# Refining a minibinder against an enterococcal pyruvyl transferase

Target, a polysaccharide pyruvyl transferase family protein from Enterococcus faecium: MGSLSKKPDNIDENYILSFFLTNPPKDTVDVLDKVAKDLKIGVLTLDASWEYFQDITPNHFVYLISHARMIYTDSFHCTVFSLLFGKPVVVFDRFDSEKMNSRLSTLLNKVNKAHFWVGKKADEAMIRAIASEPEYDIDKLMVSERECVKAYLKEYLQ

Starting binder, 66 residues: GKKMTPEEALEKAKYLAEKIKEEAKSPEESFRMLSKMFEYLYEKTGDRKLAFKLFQLGMKIVENNQ

Structure prediction before any mutation:
């Protein structure tokens, strides 16, 4: 997986990655954009309509997460990879009737990042607080946990 | 040999994603299986953007209900 990560052409060096599997409402998008604008960081939206990539592939997914300043997402996979790369990530509940699995909240609590999970209507202050956090090393955050938590994260951190 | 239609690709993606959800033992494994699904659908449709939309749909299906 990591060996196939490739830099997309013509992207800024400093960006917030936006990756959603459902459609956040307009007012949520407006808050996310406002925070990005105030930080003077562009939002790079990864989806099939993205005009900046000539050859969109899953390899772009890994590269873009690993090099992002921070991430906005409602995806479990995106959240796991964000944690693997030590990135600040704003994690939303899905915006349709589907539920994301409960393993995410357990994981976030174990690494002391429960505050990354903002629900459906996180206000601007919550998002800004996450944006102010430094990058971190996920392995160091797990030092005090039992072996079963290590095994759980090894499944997600490879 | 006719290319798979978008409607056929959608149904195949739903089927494969449910199988991936049932069989994958980790997010790394499901991501790898979803990436293989992307390559297969791209090969069969000739449409990279459609294949990526279906990769995203597959990821959503894998993530649902757990």
């Amino acid at each position: 997986m990591g060996s196939l990560s490739k830099k997309p052409d013509n992207i800024d060096e400093n960006y917030i990655l936006s990756f959603f599997l459902t459609n956040p409402p307009k007012d949520t998008v407006d808050v996310l954009d406002k925070v990005a604008k105030d930080l003077k960081i562009g939002v790079l939206t990864l989806d099939a309509s993205w005009e900046y990539f000539q050859d969109i592939t899953p390899n772009h997914f890994v590269y873009l997460i690993s090099h992002a300043r921070m991430i906005y997402t409602d995806s479990f996979h995106c959240t796991v990879f964000s944690l693997l790369f030590g990135k600040p990530v704003v994690v939303f509940d899905r915006f349709d009737s589907e539920k994301m699995n409960s393993r995410l909240s357990t994981l976030l609590n174990k690494v002391n990042k429960a505050h990354f999970w903002v629900g459906k209507k996180a206000d601007e202050a919550m998002i800004r607080a996450i944006a102010s956090e430094p990058e971190y090393d996920i392995d160091k955050l797990m030092v005090s946990e039992r072996e079963c938590v290590k095994a759980y994260l090894k499944e997600y951190l490879q | 040999g006719k290319k798979m239609t978008p409607e056929e690709a959608l149904e195949k993606a739903k089927y494969l994603a449910e199988k991936i959800k049932e069989e994958a033992k980790s997010p790394e494994e499901s991501f790898r299986m979803l990436s293989k699904m992307f390559e297969y659908l791209y090969e069969k449709t000739g449409d990279r953007k459609l294949a990526f939309k279906l990769f995203q749909l597959g990821m959503k299906i894998v993530e649902n209900n757990q």

The binder's second and third helices lay across a largely hydrophobic target surface around F19, L21, P58, F61 and F81, bordered by the polar S75, H77, R94 and D96. All structures and changes in binding described here were computed, not measured.

## 1. F31Y+F52H+K60Q+Q66S

Binder F31 lay against target P58, F61, V62 and F81, and binder F52 against target L46, D47 and I56 through P58. The binder's K60 paired with target D96, while its Q66 had no steady partner. The variant scored far below the start and had no reliable pose. Adding polarity to two hydrophobic contacts while removing a salt bridge may have been too much.

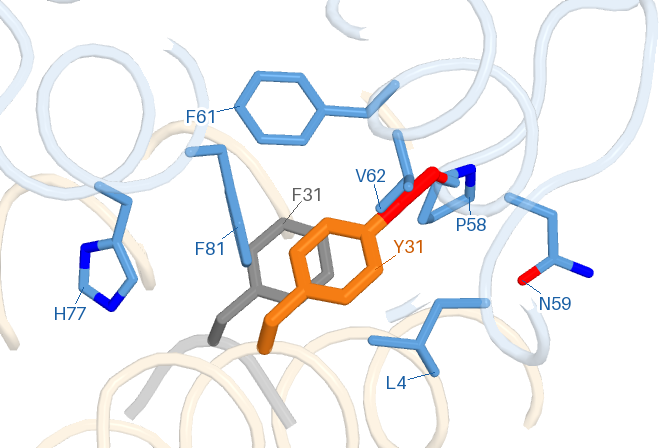
F31Y near target P58, F61, V62 and F81, with the old side chain gray, the new one orange and target residues blue. Here and below, any dashes link polar atoms that lie close in one sampled model; only those that persist from model to model count as bonds in the text.

## 2. P27F+F31Y+F52E+N64I

Besides changing binder F31 and F52, this variant replaced P27, which touched target F76 and Y156, and N64, which hydrogen-bonded to target R94. It was predicted to destabilize the complex greatly, and its placement was uncertain. Glutamate near target D47 could have been repelled, though F31Y, shared with variant 1, was also suspect.

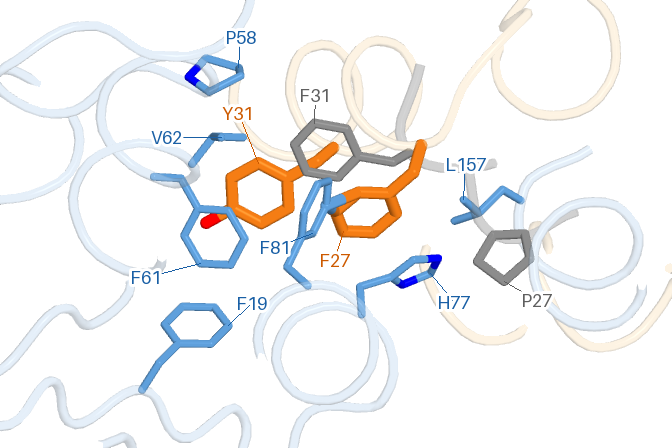
F31Y and P27F with target P58, F61, H77 and F81.

## 3. P27R+S30I+F55L+K60L

Binder S30 hydrogen-bonded to target H77 and binder F55 rested on target P58; the binder's P27 and K60 were as before. By the score the variant was far inferior, with no dependable pose. Isoleucine and leucine cannot supply the original hydrogen bond and salt bridge, a plausible part of the cost.

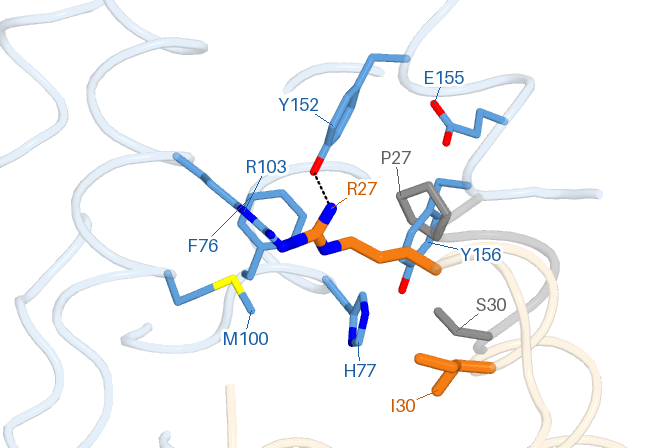
P27R and S30I near target F76, H77 and Y156.

## 4. E28M+F38H+R48K

Binder E28 only grazed target M1, binder F38 covered target T57 and P58, and binder R48 lay along target D55 and I56. This variant scored above the start and became the working design.

Binder M28 now packed against target F81, C148 and V149, and the backbone of binder P27 gained a hydrogen bond to target H77. The binder's H38 kept the old contacts, its K48 made little contact, and its F52 left target P58. Methionine reaching a hydrophobic patch was the likeliest benefit, although it was not tested alone.

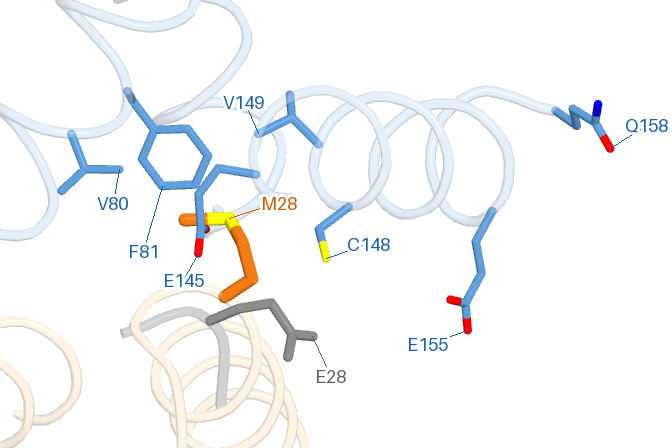
E28M with target V80, F81, C148 and V149.

## 5. P27R+F52L+M59F+K60I

Binder M59 sat among target F19, L21, F61 and H77. The binder's P27, F52 and K60 held target F76, I56 and D96, respectively. The variant fell far below the working design by the score and could not be placed reliably. A rigid ring may not have fitted where flexible methionine did, and isoleucine could not pair with target D96.

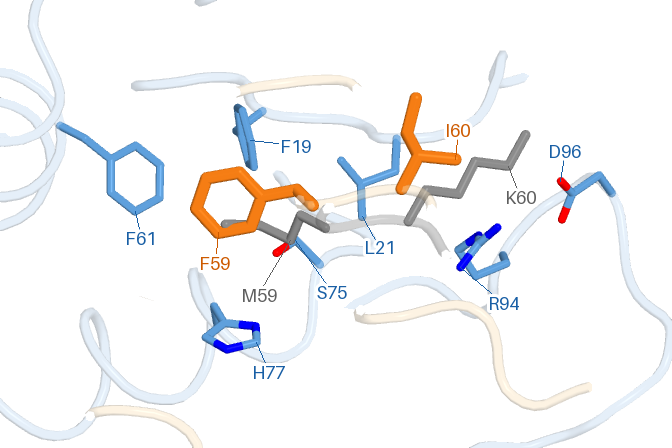
M59F and K60I among target F19, L21, F61, H77 and D96.

## 6. K2R+K19E+K21A+S35A

The three binder lysines had no steady target contact, and binder S35 touched target P58. The replacements were predicted to stabilize the complex, and all were carried forward. Binder A35 kept the same partner and the others stayed off the interface, so the contacts did not explain the gain. Alanine's preference for helices may have helped.

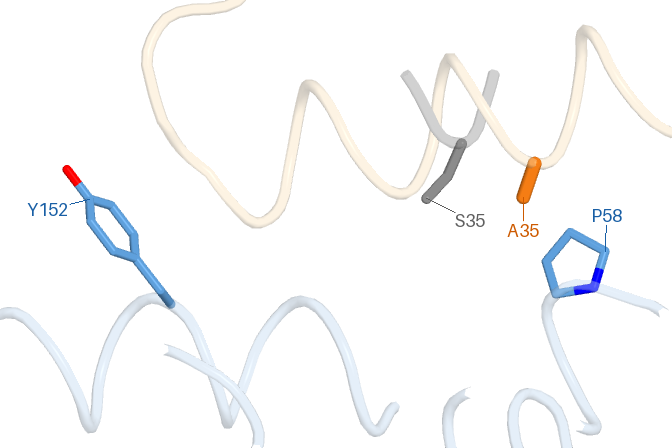
S35A beside target P58 and Y152.

## 7. A35D+K48E+F55V+V62L

Binder A35 and F55 both touched target P58, binder K48 lay by target D55, and binder V62 brushed target H77. The variant scored far below the working design, without a trustworthy pose. Aspartate against a proline ring and glutamate beside an acid were both plausible liabilities, as was the smaller side chain at binder position 55.

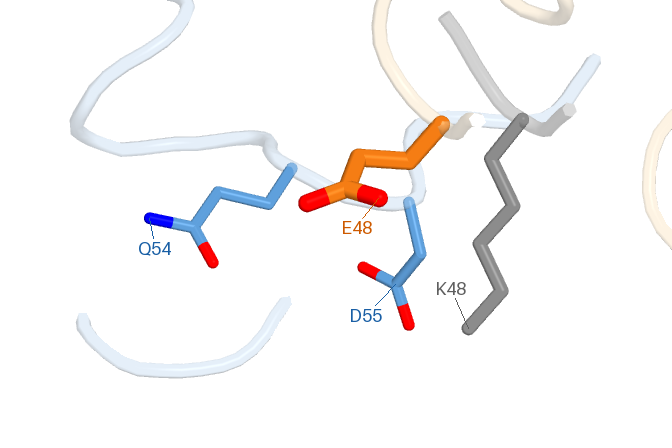
K48E beside target Q54 and D55.

## 8. S26A+Q56R+E63L+N64D

Binder E63 hydrogen-bonded to target S75 and H77 and the backbone of F76 and H77, and formed a salt bridge with R94. The binder's N64 also bonded to target R94, its Q56 touched target F19, and its S26 was free. A large destabilization was predicted.

Binder L63 retained only packing on target F76. Binder A26 reached target Y156, binder R56 bonded to the backbone of target F20 and L21, and binder D64 paired with target R94. These gains apparently could not make up for the glutamate's network.

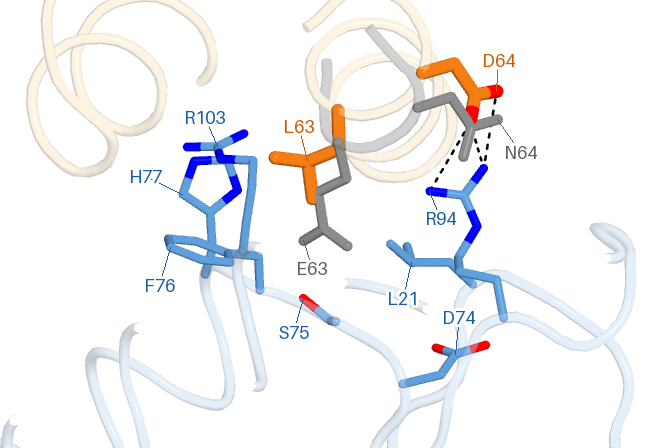
E63L and N64D near target S75, F76, H77 and R94.

## 9. E39K+F52V+K53E+Q56F

Binder F52 touched target L46, I56 and T57, binder K53 touched target A48, and binder Q56 met only target F19. Binder E39 had no steady partner. Superior by the score, this variant became the working design.

Binder F56 settled among target F19, L46, F53 and F61. The binder's V52 and E53 also met target F53, while its K39 stayed free. Filling this hydrophobic cluster with a ring probably drove the gain, perhaps with the smaller valine making room.

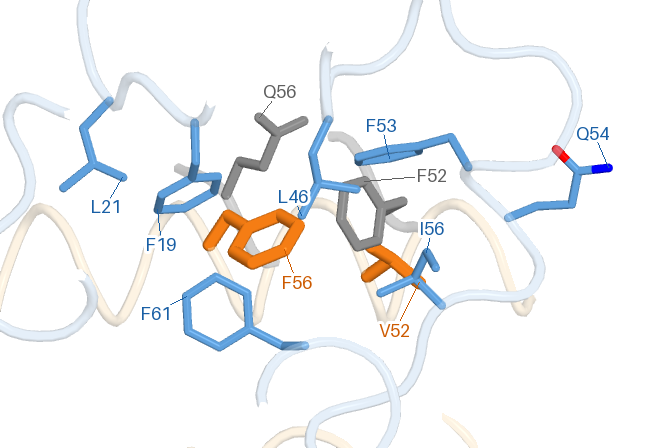
Q56F and F52V among target F19, L46, F53, I56 and F61.

## 10. G1N+K12E+R32E+V52T

Binder G1 and K12 were off the interface, binder R32 skimmed target C148, Y152 and E155, and binder V52 packed against target F53 and I56. The score was essentially unchanged, and the working design was retained. Binder T52, similar in shape to valine, kept that packing and bonded to the backbone of target I56. Neither this bond nor a new salt bridge from binder K48 to target D55 brought a net benefit.

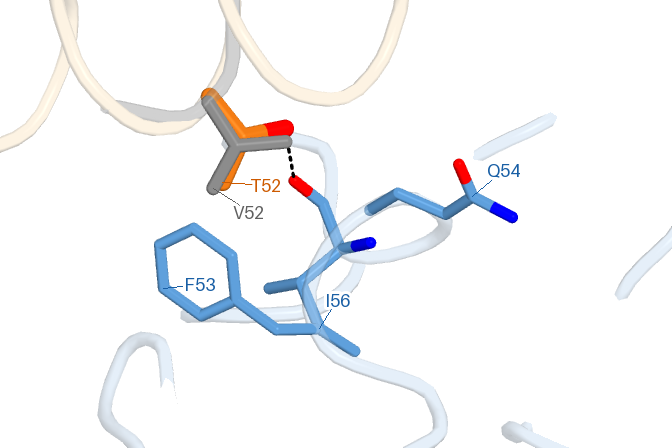
V52T with target F53, Q54 and I56.

## 11. P27V+K48D+E53Y+F55V

Binder P27 now touched target F76 and V80 as well as bonding to H77. The binder's K48, E53 and F55 lay by target D55, F53 and P58, respectively. The variant was far inferior by the score and had no credible pose. Like variant 7, it combined an acid near target D55 with loss of binder F55, and either might have contributed.

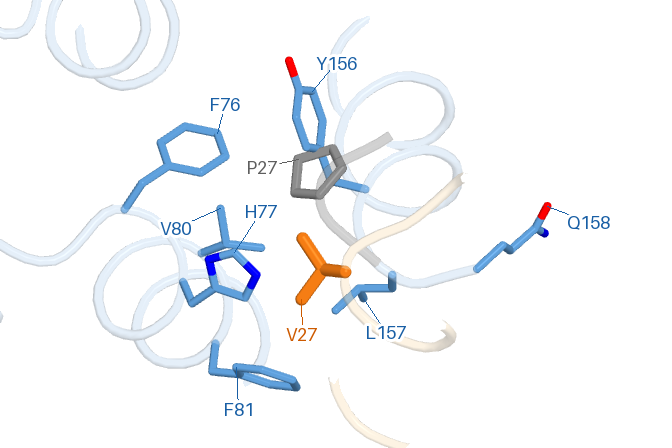
P27V near target F76, H77 and V80.

## 12. P27F+K49P+N64M

Binder P27 sat on target F76 and V80, binder K49 touched target Q54, and binder N64 bonded to target R94. The replacements were predicted to destabilize the complex severely, leaving the pose unresolved. Proline may have distorted the third helix, and phenylalanine may have been too bulky at binder position 27.

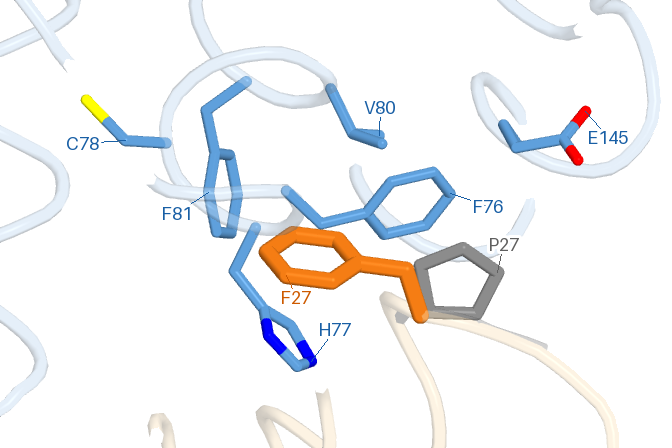
P27F, laid onto the earlier design's pose, near target F76, H77, V80 and F81.

## 13. V52T+E53R+V62L+E63K

Binder V52 and E53 shared target F53, binder V62 brushed target H77, and binder E63 held its polar network. The variant scored far below the working design.

Binder K63 lost that network and only grazed target R94, while binder K60 lost its salt bridge to target D96. The binder's T52 and R53 also left target F53. Because V52T had been tolerated in variant 10, charge reversal at binder position 63 was the more likely cause.

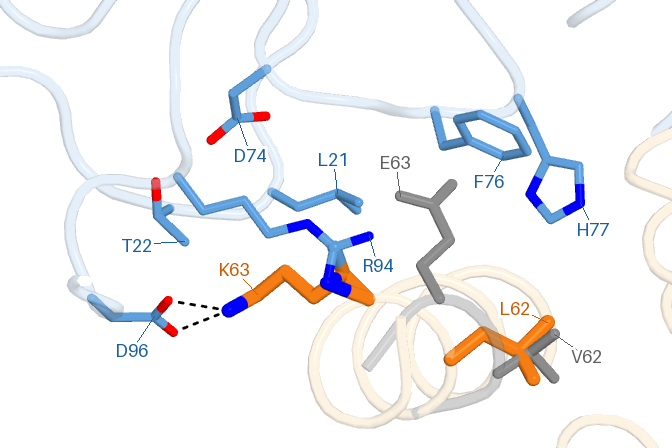
E63K and V62L near target F76, H77, R94 and D96.

## 14. A35I+E53V+F56Y+V62A

Binder F56 occupied its hydrophobic cluster and binder E53 touched target F53. The binder's A35 met target P58, and its V62 lay just within reach of target H77. By the score this variant was greatly inferior.

Binder Y56 bonded to the backbone of target I56 but lost L46 and F53, and binder positions 52, 53 and 62 lost their contacts. Binder I35 added target Y152 and Y156. Either the hydroxyl or the bulkier isoleucine could have disturbed the packing.

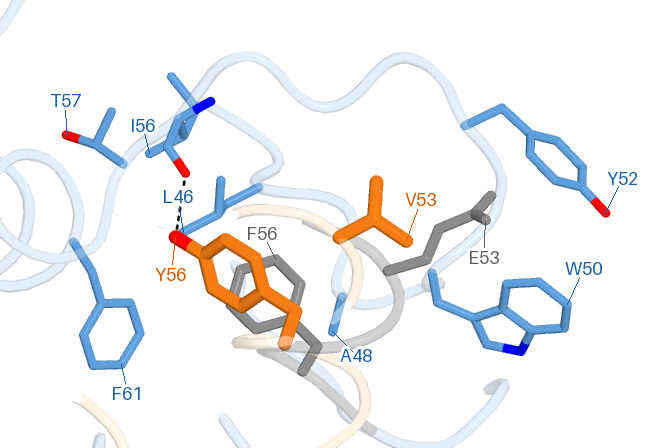
F56Y and E53V near target L46, I56 and F61.

## 15. F55M+F56E+V62N

Binder F55 rested on target P58, binder F56 lay among target F19, L46, F53 and F61, and binder V62 brushed target H77. A large loss of stability was predicted for the complex, and no reliable pose emerged. Placing a carboxylate in the hydrophobic cluster was probably costly.

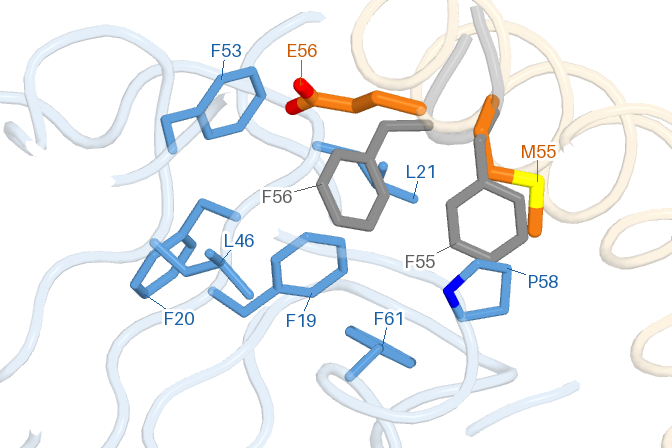
F56E and F55M, laid onto the earlier design's pose, with target F19, L46, F53, P58 and F61.

## 16. S30N+F56L+E63W+N64D

Binder S30 and E63 both bonded to target H77, binder N64 bonded to target R94, and binder F56 filled its cluster. The variant scored far below the working design, and the binder shifted.

Binder N30 lost contact, binder L56 kept only target F19, and binder W63 packed against target F61 and H77 without hydrogen bonds. As in variant 8, a salt bridge from binder D64 to target R94 apparently could not offset the losses.

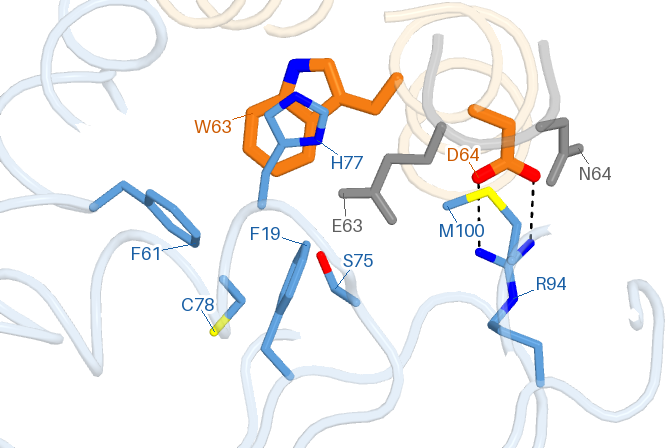
E63W and N64D with target F61, S75, H77 and R94.

## 17. F31Y+L34N+K48R+F55I

Binder F31 was surrounded by target P58, F61, V62, H77, F81 and Y152. The binder's L34 grazed target H77, its K48 grazed target Q54 and D55, and its F55 touched target P58. The variant was far inferior by the score, with no convincing pose. Every F31Y variant had ended this way, suggesting little room for a hydroxyl, but so had every variant replacing binder F55.

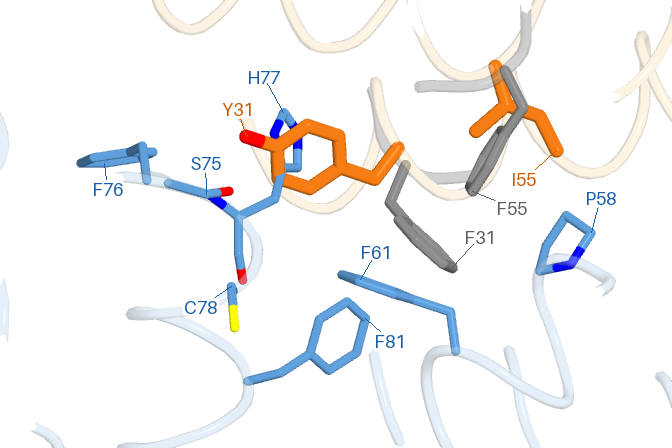
F31Y and F55I, laid onto the earlier design's pose, near target P58, F61, H77 and F81.

## What the predictions favor

The best design was variant 9, which also carried the replacements of variants 4 and 6. It scored far above the start, with a confidently modelled interface.

Its sequence: GRKMTPEEALEKAKYLAEEIAEEAKSPMESFRMLAKMHKYLYEKTGDKKLAVELFFLGMKIVENNQ

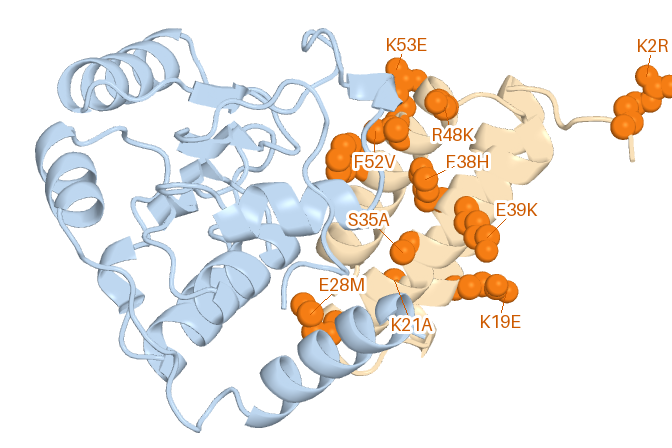
The final complex, with the target pale blue, the binder pale orange and side chains differing from the start as orange spheres.

Replacements always came in groups, so single-position preferences remain inferences. The predictions favor a hydrophobic binder face: F31 and F55 around target P58, F56 among target F19, L46, F53 and F61, M59 beside target L21, and M28 against target F81, C148 and V149. They also favor compact binder residues nearby, with proline at 27, alanine at 35, and valine or threonine at 52.

At the polar border they favor binder E63 engaging target S75, H77 and R94, supported by the binder's S30 on target H77, N64 on target R94 and K60 on target D96. They argue against replacing that glutamate, putting acids at binder positions 35, 48 or 56, and adding hydroxyls to binder F31 or F56.